How can a nanobody grip a largely helical surface where positive and negative side chains lie among hydrophobic ones? Covering a charge costs it water, so the binder must offer polar partners while fitting the nonpolar patches between them. The target here is NPY3, a phototropic-responsive NPH3 family protein from Arabidopsis thaliana. All structures and binding outcomes below come from computation, not experiment.

Target sequence: DWWVEDLAELSIDLFKRVVSTIRRKGGVLPEVIGEALEVYAAKRIPGFMIQNDDNDDEEDVMEQRSLLETLVSMLPSEKQSVSCGFLIKLLKSSVSFECGEEERKELSRRIGEKLEEANVGDLLIRAPEGGETVYDIDIVETLIDEFVTQTEKRDELDCSDDINDSSKANVAKLIDGYLAEISRIETNLSTTKFITIAEKVSTFPRQSHDGVYRAIDMFLKQHPGITKSEKKSSSKLMDCRKLSPEACAHAVQNERLPLRVVVQILFFEQVR

Starting nanobody: AVQLQASGGGFVQPGGSLRLSCAASGFTFDNYDMGWFRQAPGKEREFVSAISGSGYSTYYADSVKGRFTISRDNSKNTVYLQMNSLRAEDTATYYCAAQFGWEPSEYDYWGQGTQVTVSS

A model of the two together, with the target as the first chain:
Amino acid sequence: DWWVEDLAELSIDLFKRVVSTIRRKGGVLPEVIGEALEVYAAKRIPGFMIQNDDNDDEEDVMEQRSLLETLVSMLPSEKQSVSCGFLIKLLKSSVSFECGEEERKELSRRIGEKLEEANVGDLLIRAPEGGETVYDIDIVETLIDEFVTQTEKRDELDCSDDINDSSKANVAKLIDGYLAEISRIETNLSTTKFITIAEKVSTFPRQSHDGVYRAIDMFLKQHPGITKSEKKSSSKLMDCRKLSPEACAHAVQNERLPLRVVVQILFFEQVR
Amino acid sequence: AVQLQASGGGFVQPGGSLRLSCAASGFTFDNYDMGWFRQAPGKEREFVSAISGSGYSTYYADSVKGRFTISRDNSKNTVYLQMNSLRAEDTATYYCAAQFGWEPSEYDYWGQGTQVTVSS
Repeated sequence: DWWVEDLAELSIDLFKRVVSTIRRKGGVLPEVIGEALEVYAAKRIPGFMIQNDDNDDEEDVMEQRSLLETLVSMLPSEKQSVSCGFLIKLLKSSVSFECGEEERKELSRRIGEKLEEANVGDLLIRAPEGGETVYDIDIVETLIDEFVTQTEKRDELDCSDDINDSSKANVAKLIDGYLAEISRIETNLSTTKFITIAEKVSTFPRQSHDGVYRAIDMFLKQHPGITKSEKKSSSKLMDCRKLSPEACAHAVQNERLPLRVVVQILFFEQVR
Repeated sequence: AVQLQASGGGFVQPGGSLRLSCAASGFTFDNYDMGWFRQAPGKEREFVSAISGSGYSTYYADSVKGRFTISRDNSKNTVYLQMNSLRAEDTATYYCAAQFGWEPSEYDYWGQGTQVTVSS
């Protein structure tokens, strides 16, 4: 709406007052409030559309931190009011501007509610300067934990199982893709971390385990120094019976896999 | 059966733009890295660009860097190559290819190609 663009010109204090008044009066959908917040963030937060780390002014950081914390406090509670992509951009900004733990935790909770809507690229959040890895892997673990926790609560309340299964399938696909991509990029990704993330979604429904296999193979290729025990542990993440014929053909020629795994694949192909 | 159908080629003047598309079927698109290659008459096929299954990692030959952009839409099983600032030396048949593995020189499936001609 036209008033959304006009509000982005206001100071944060005036913006908050106007939006609060609009919400009190009602008659405006939460989605429109979410749009107003997104437009405001895109205009007023430096680098919001594209994360960058070249912020070197302490006063600017504090001002942006305060602005960002205010925007997070204004998020409508309705799930549909904001996109997962917007929430992730807010989370990326909250890391860059060192927002409080409470704001980051709330963002993580909200992202977990809609994690199935994320793309792999959304999860590639740059780690703080001086970290062990280029991308922050722990924050992704947190997002997955939030999703799992919330899904378990919905299961206990006997909510729609079809919606939960579809969400789990989408998240499994997302995380398989994330593991493949992060394995391609990060030379310092530990076997323990790889397995920990994969196990969080290991029971989720999948049409096939081809995505899991791709993630495992990329990890093995990019980390040739891992032990035989680590290779074995990583390979157990996939169910060889659930590989497509194409994946099986690739895997039986794959010298990175433990021999026992190759033999298992050959056996299941013959029985199939 | 696996099919890679490339389209979008044509005649264009130097400095012009074209957008190639490659529609894929017969495999789980998201699990494949996609690439574009080209072959001019009398020359060997050469690498142009590649994109990871997720779409996050992209790669370009030096000769096209800054002028070409690869992208993919996994909901449409399609990979694209946006070609800007075209030059006569870009004239070639452009092929899309798909690979399941991670080996840069070993693509599993190939399309039949689409012709791009850059001429005054």

Numbering is sequential along each chain, not by an antibody scheme; residues cited from 120 upward are the target's, and the rest are the binder's. Each trial mutates the baseline, the best design so far.

Trial 1. What do p.Asp33Trp in CDR1 and p.Tyr109Ile in CDR3 do to the starting design?

Prediction: It ranks far worse. Asp33 forms salt bridges with target Arg184 and Arg214, whereas Tyr109 only grazes Glu246. The mutant cannot be placed reliably, so its contacts are unknown. Replacing the arginines' partner with a bulky neutral ring is the likelier cause, though neither mutation is isolated.

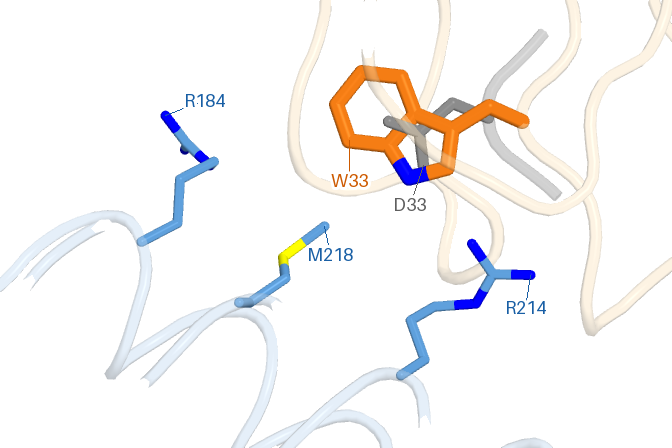
Binder p.Asp33Trp beside target Arg184, Arg214 and Met218, with the old side chain gray, the new one orange and target residues blue. These views use one predicted model apiece and draw its polar contacts as dashes; some don't hold up in repeat predictions, and the text doesn't count them.

Trial 2. How does p.Thr28Glu in CDR1 fare?

Prediction: The ranking is about the same. Thr28 has no lasting target contact, while Glu28 hydrogen-bonds to Gln207 and Ser208. It also approaches Asp210, and repulsion between the acids may cancel the benefit.

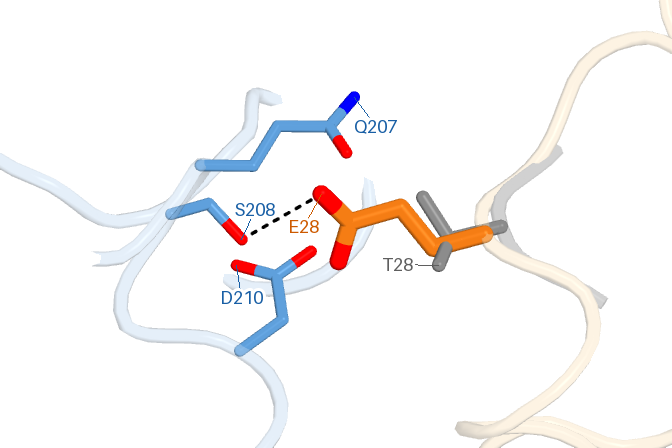
Binder p.Thr28Glu with target Gln207, Ser208 and Asp210.

Trial 3. What follows from p.Gly35Asn in CDR1 with p.Ala50Ser in CDR2?

Prediction: Binding is about as likely, by the model. Neither position engages the target steadily, before or after. The starting design remains the baseline.

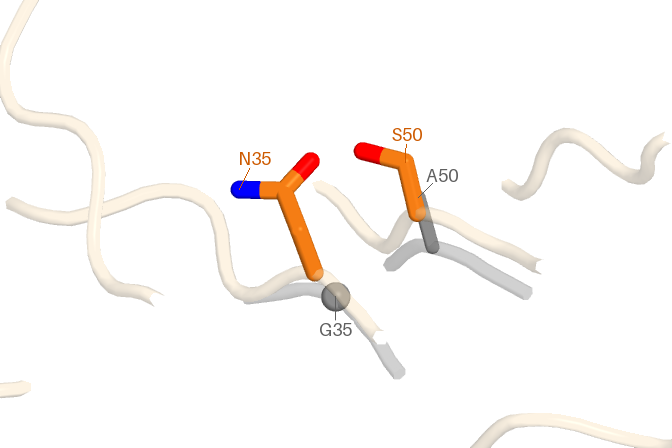
Binder p.Gly35Asn and p.Ala50Ser, with no target residue close enough to draw.

Trial 4. What if p.Gly35Asn and p.Ala50Ser come with p.Trp102Tyr in CDR3?

Prediction: The design ranks better, and all three mutations enter the baseline. Trp102 lies against target Arg184, Met218 and Lys221. Tyr102 keeps the last two neighbours, adds Arg214 and Asp217, and hydrogen-bonds to the Arg214 backbone. Only this mutation separates trials 3 and 4, so it earns the credit. The smaller ring probably preserves nonpolar packing while placing a hydroxyl where it can find a partner.

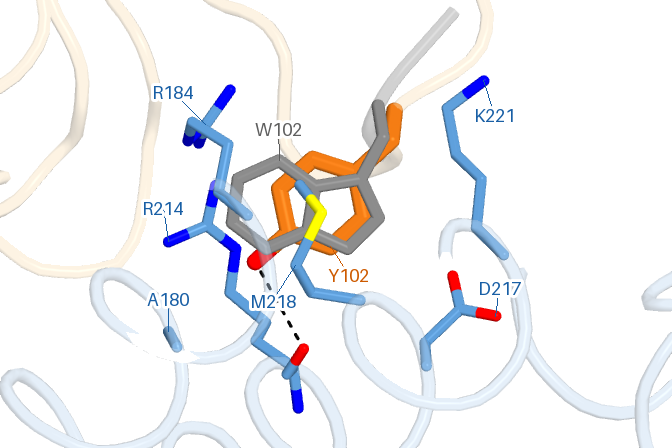
Binder p.Trp102Tyr among target Arg184, Arg214, Asp217, Met218 and Lys221.

Trial 5. How does p.Thr28Glu perform alongside p.Gly53His in CDR2?

Prediction: The pair ranks slightly better and is carried forward. Gly53 scarcely reaches target Arg214; His53 rests against Ala180, Glu181 and Arg214, hydrogen-bonding to Arg214 and the Gly177 backbone. Glu28 merely brushes Lys173 and Gln207. A polar ring filling vacant space is a plausible explanation, but the histidine is not tested alone.

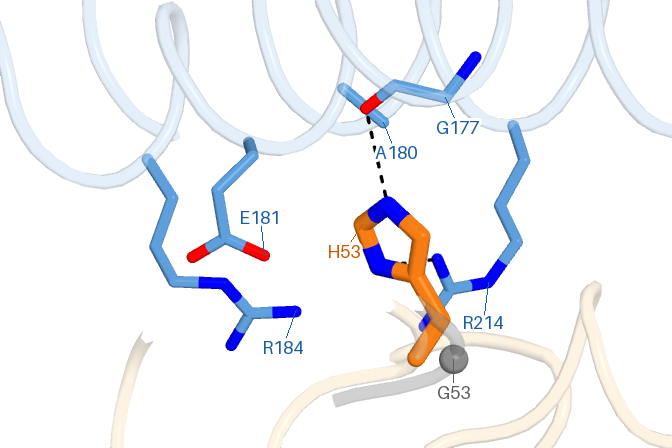
Binder p.Gly53His near target Gly177, Ala180, Glu181 and Arg214.

Trial 6. What happens with p.Asn35Gly, p.His53Met and, in CDR3, p.Asp108Gln?

Prediction: This design is far less likely to bind, by the model. Met53 touches target Gly177 and Arg214 but makes neither of histidine's hydrogen bonds. Positions 35 and 108 have no steady target contact either way. A nonpolar chain may suit these polar surroundings poorly, although this trial alone cannot assign blame.

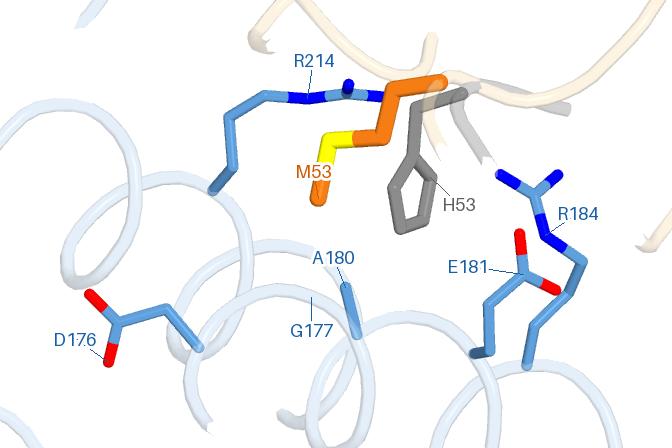
Binder p.His53Met near target Gly177, Glu181 and Arg214.

Trial 7. What does p.Tyr56Trp in CDR2 do?

Prediction: The ranking hardly moves. Both rings contact target Leu124, Tyr135 and Glu181 and hydrogen-bond to Tyr135. Tryptophan trades Ile185 for Gly121, apparently an even exchange on this partly hydrophobic patch. Tyr56 stays.

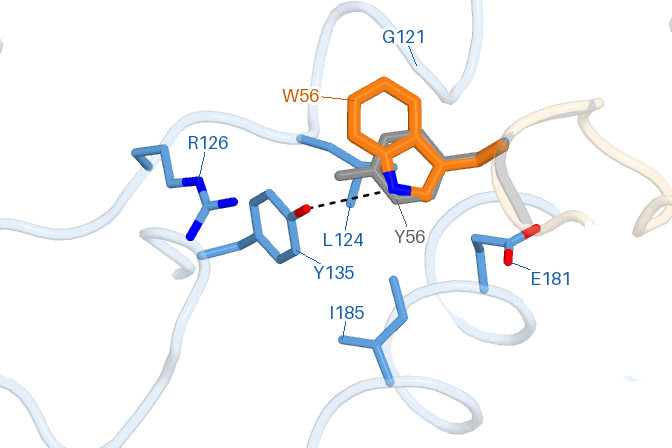
Binder p.Tyr56Trp with target Gly121, Leu124, Tyr135, Glu181 and Ile185.

Trial 8. And p.Tyr56Trp together with p.Glu28Asp?

Prediction: Again the design ranks about level with the baseline, which stands. Trp56 repeats its contacts, and Asp28 forms a salt bridge with target Lys173, which Glu28 only skims. The new ion pair may do little more than repay the cost of displacing water.

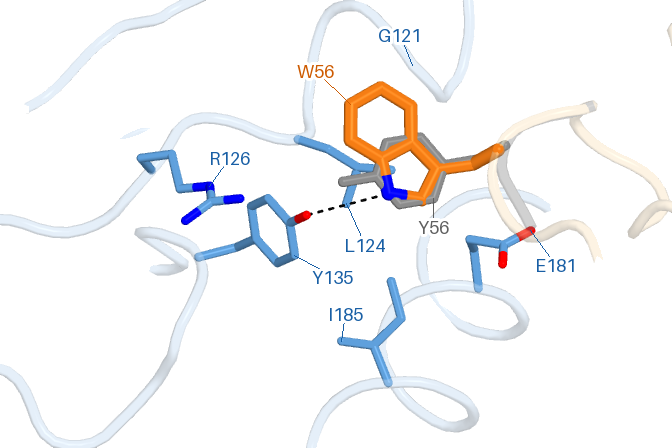
Binder p.Tyr56Trp in the double mutant, beside target Leu124, Tyr135 and Glu181.

Trial 9. How do p.Asn35Gly, p.His53Ser and p.Asp108Gln fare?

Prediction: Modelled binding is essentially unchanged, and nothing is adopted. Ser53 gives up histidine's packing and its bond to Gly177 but still hydrogen-bonds to target Arg214; positions 35 and 108 remain off the interface. This design differs from that of trial 6 only at position 53, which ties that large drop to methionine. A small polar side chain seems easier to accommodate here.

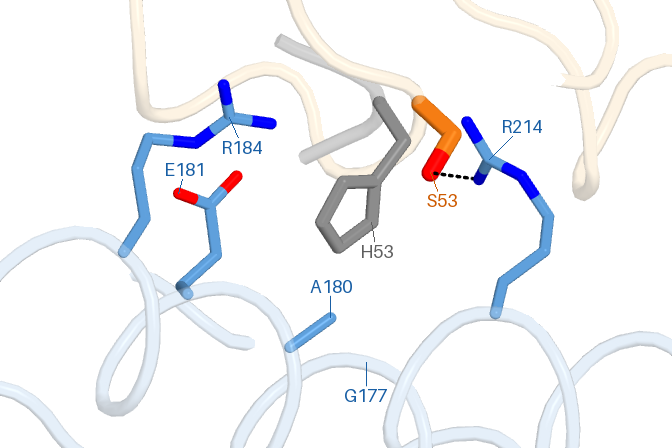
Binder p.His53Ser near target Gly177, Ala180, Glu181 and Arg214.

Trial 10. What does p.Asn35Gly do alone?

Prediction: The nanobody is predicted to bind more tightly, and the restored Gly35 joins the baseline. Neither residue holds a target contact, so the effect is presumably indirect. Tyr102 now lies against target Arg184 and Arg214 and recovers its bond to the Arg214 backbone, while His53 lets go of Arg214. Glycine may let the loops settle differently, though trial 3 shows no clear penalty for Asn35 in another setting.

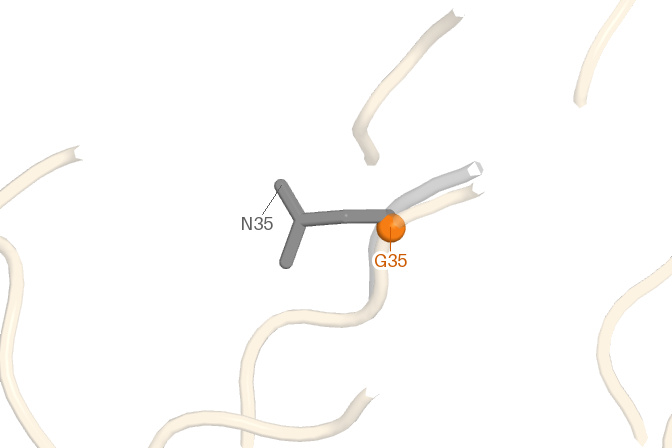
Binder p.Asn35Gly, with no target residue near enough to show.

Trial 11. What comes of p.Glu28Asp, p.His53Ser and p.Asp108Gln?

Prediction: They rank about the same as the baseline and are not kept. Here Glu28 has a salt bridge to target Lys173, which Asp28 fails to make. Ser53 exchanges histidine's contacts with Gly177, Ala180 and Glu181 for a hydrogen bond to Arg214, and position 108 stays uninvolved. Added packing by binder Ser54, Tyr56 and Ser57 may offset the losses.

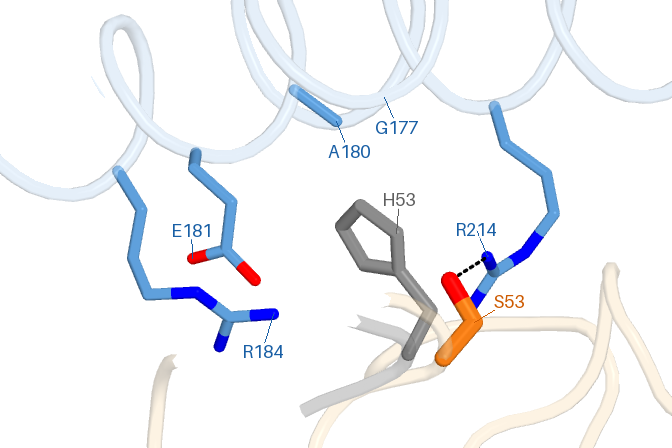
Binder p.His53Ser beside target Gly177, Ala180, Glu181 and Arg214.

Trial 12. What is the effect of p.Phe100His in CDR3?

Prediction: Binding is predicted to be far weaker. Phe100 nestles among target Asp210, Tyr213, Arg214, Ala247 and His250. His100 keeps the hydrogen bond from its backbone to Arg214 but loses Asp210 and Ala247, and binder Tyr102 loses its hold on Arg214 and Asp217. The smaller, more polar ring probably fills this pocket less well and costs more to bury.

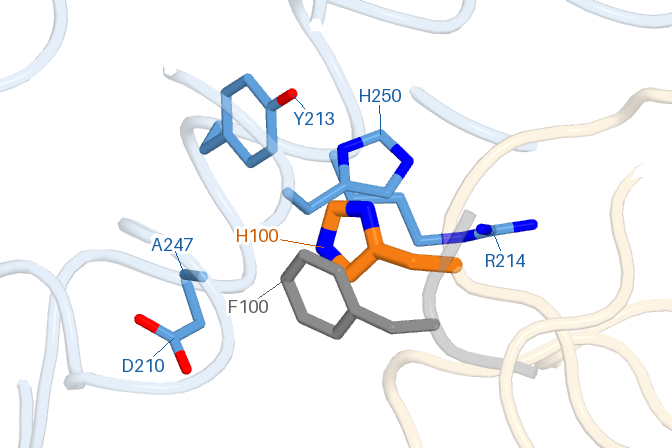
Binder p.Phe100His among target Asp210, Tyr213, Arg214, Ala247 and His250.

Trial 13. Where do p.Gly35Asn, p.His53Gln and p.Asp108Gln leave the design?

Prediction: It ranks slightly worse. Gln53 hydrogen-bonds to target Arg214 in place of histidine's contacts, and Tyr102 parts from Arg184. Neither Asn35 nor Gln108 engages the target. A cost from Asn35 would agree with trial 10, but the three effects cannot be separated.

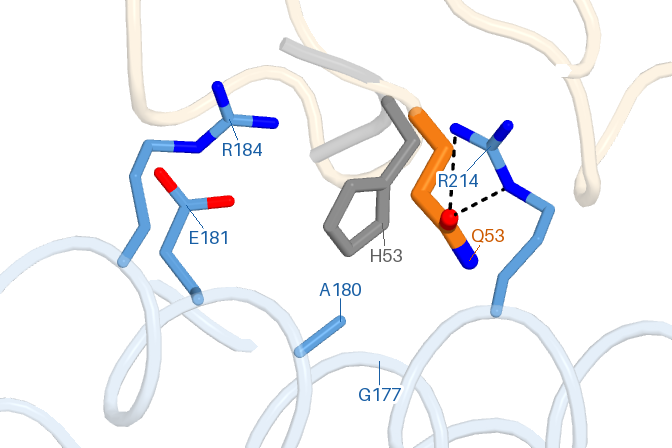
Binder p.His53Gln near target Gly177, Glu181, Arg184 and Arg214.

Trial 14. What about p.Glu28Thr, p.Ser50Asp and p.His53Gly?

Prediction: By the model, binding is far less likely. Thr28 loses the salt bridge to target Lys173, and Gly53 loses the contacts with Gly177, Ala180 and Glu181. These reversions undo only a slight gain from trial 5, so suspicion also falls on Asp50. Like Ser50, it has no steady target contact, and any harm from its charge remains conjecture.

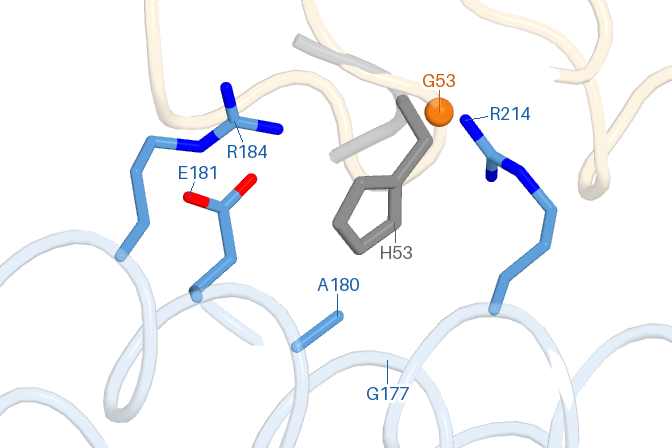
Binder p.His53Gly near target Gly177, Ala180, Glu181 and Arg214.

The best design overall comes from trial 10. It carries p.Thr28Glu, p.Ala50Ser, p.Gly53His and p.Trp102Tyr, ranks far better than the start, and has a confidently predicted interface.

Final nanobody: AVQLQASGGGFVQPGGSLRLSCAASGFEFDNYDMGWFRQAPGKEREFVSSISHSGYSTYYADSVKGRFTISRDNSKNTVYLQMNSLRAEDTATYYCAAQFGYEPSEYDYWGQGTQVTVSS

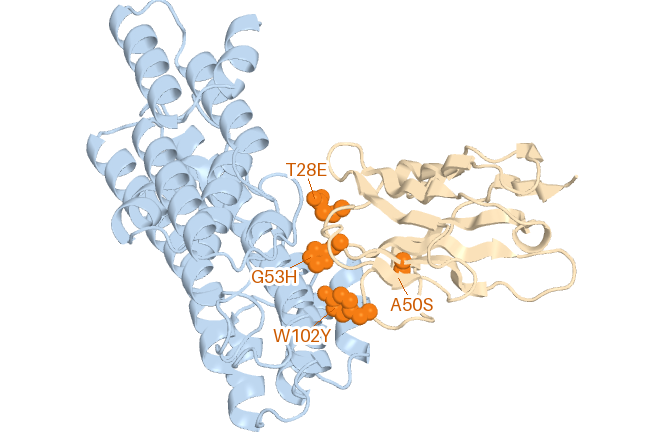
The final complex, with the target pale blue, the binder pale orange and side chains that differ from the start as orange spheres.

The predictions favor a binder that pairs this target's charges and sets aromatic rings beside them. Binder Asp33 meets target Arg184 and Arg214, Glu28 and Asp30 meet Lys173, and Glu103 meets Arg256, while Ser52, Ser54 and Ser57 hydrogen-bond to Glu181. The preferred rings are hydrophobic phenylalanine at 100, tyrosine over tryptophan at 102, and either of those two at 56. Position 53 suits a polar residue, histidine or serine; position 28 is tolerant; and glycine is preferred at 35, off the interface. The predictions argue against histidine at 100 and methionine at 53 and, less certainly because other mutations accompany them, against tryptophan at 33 and aspartate at 50.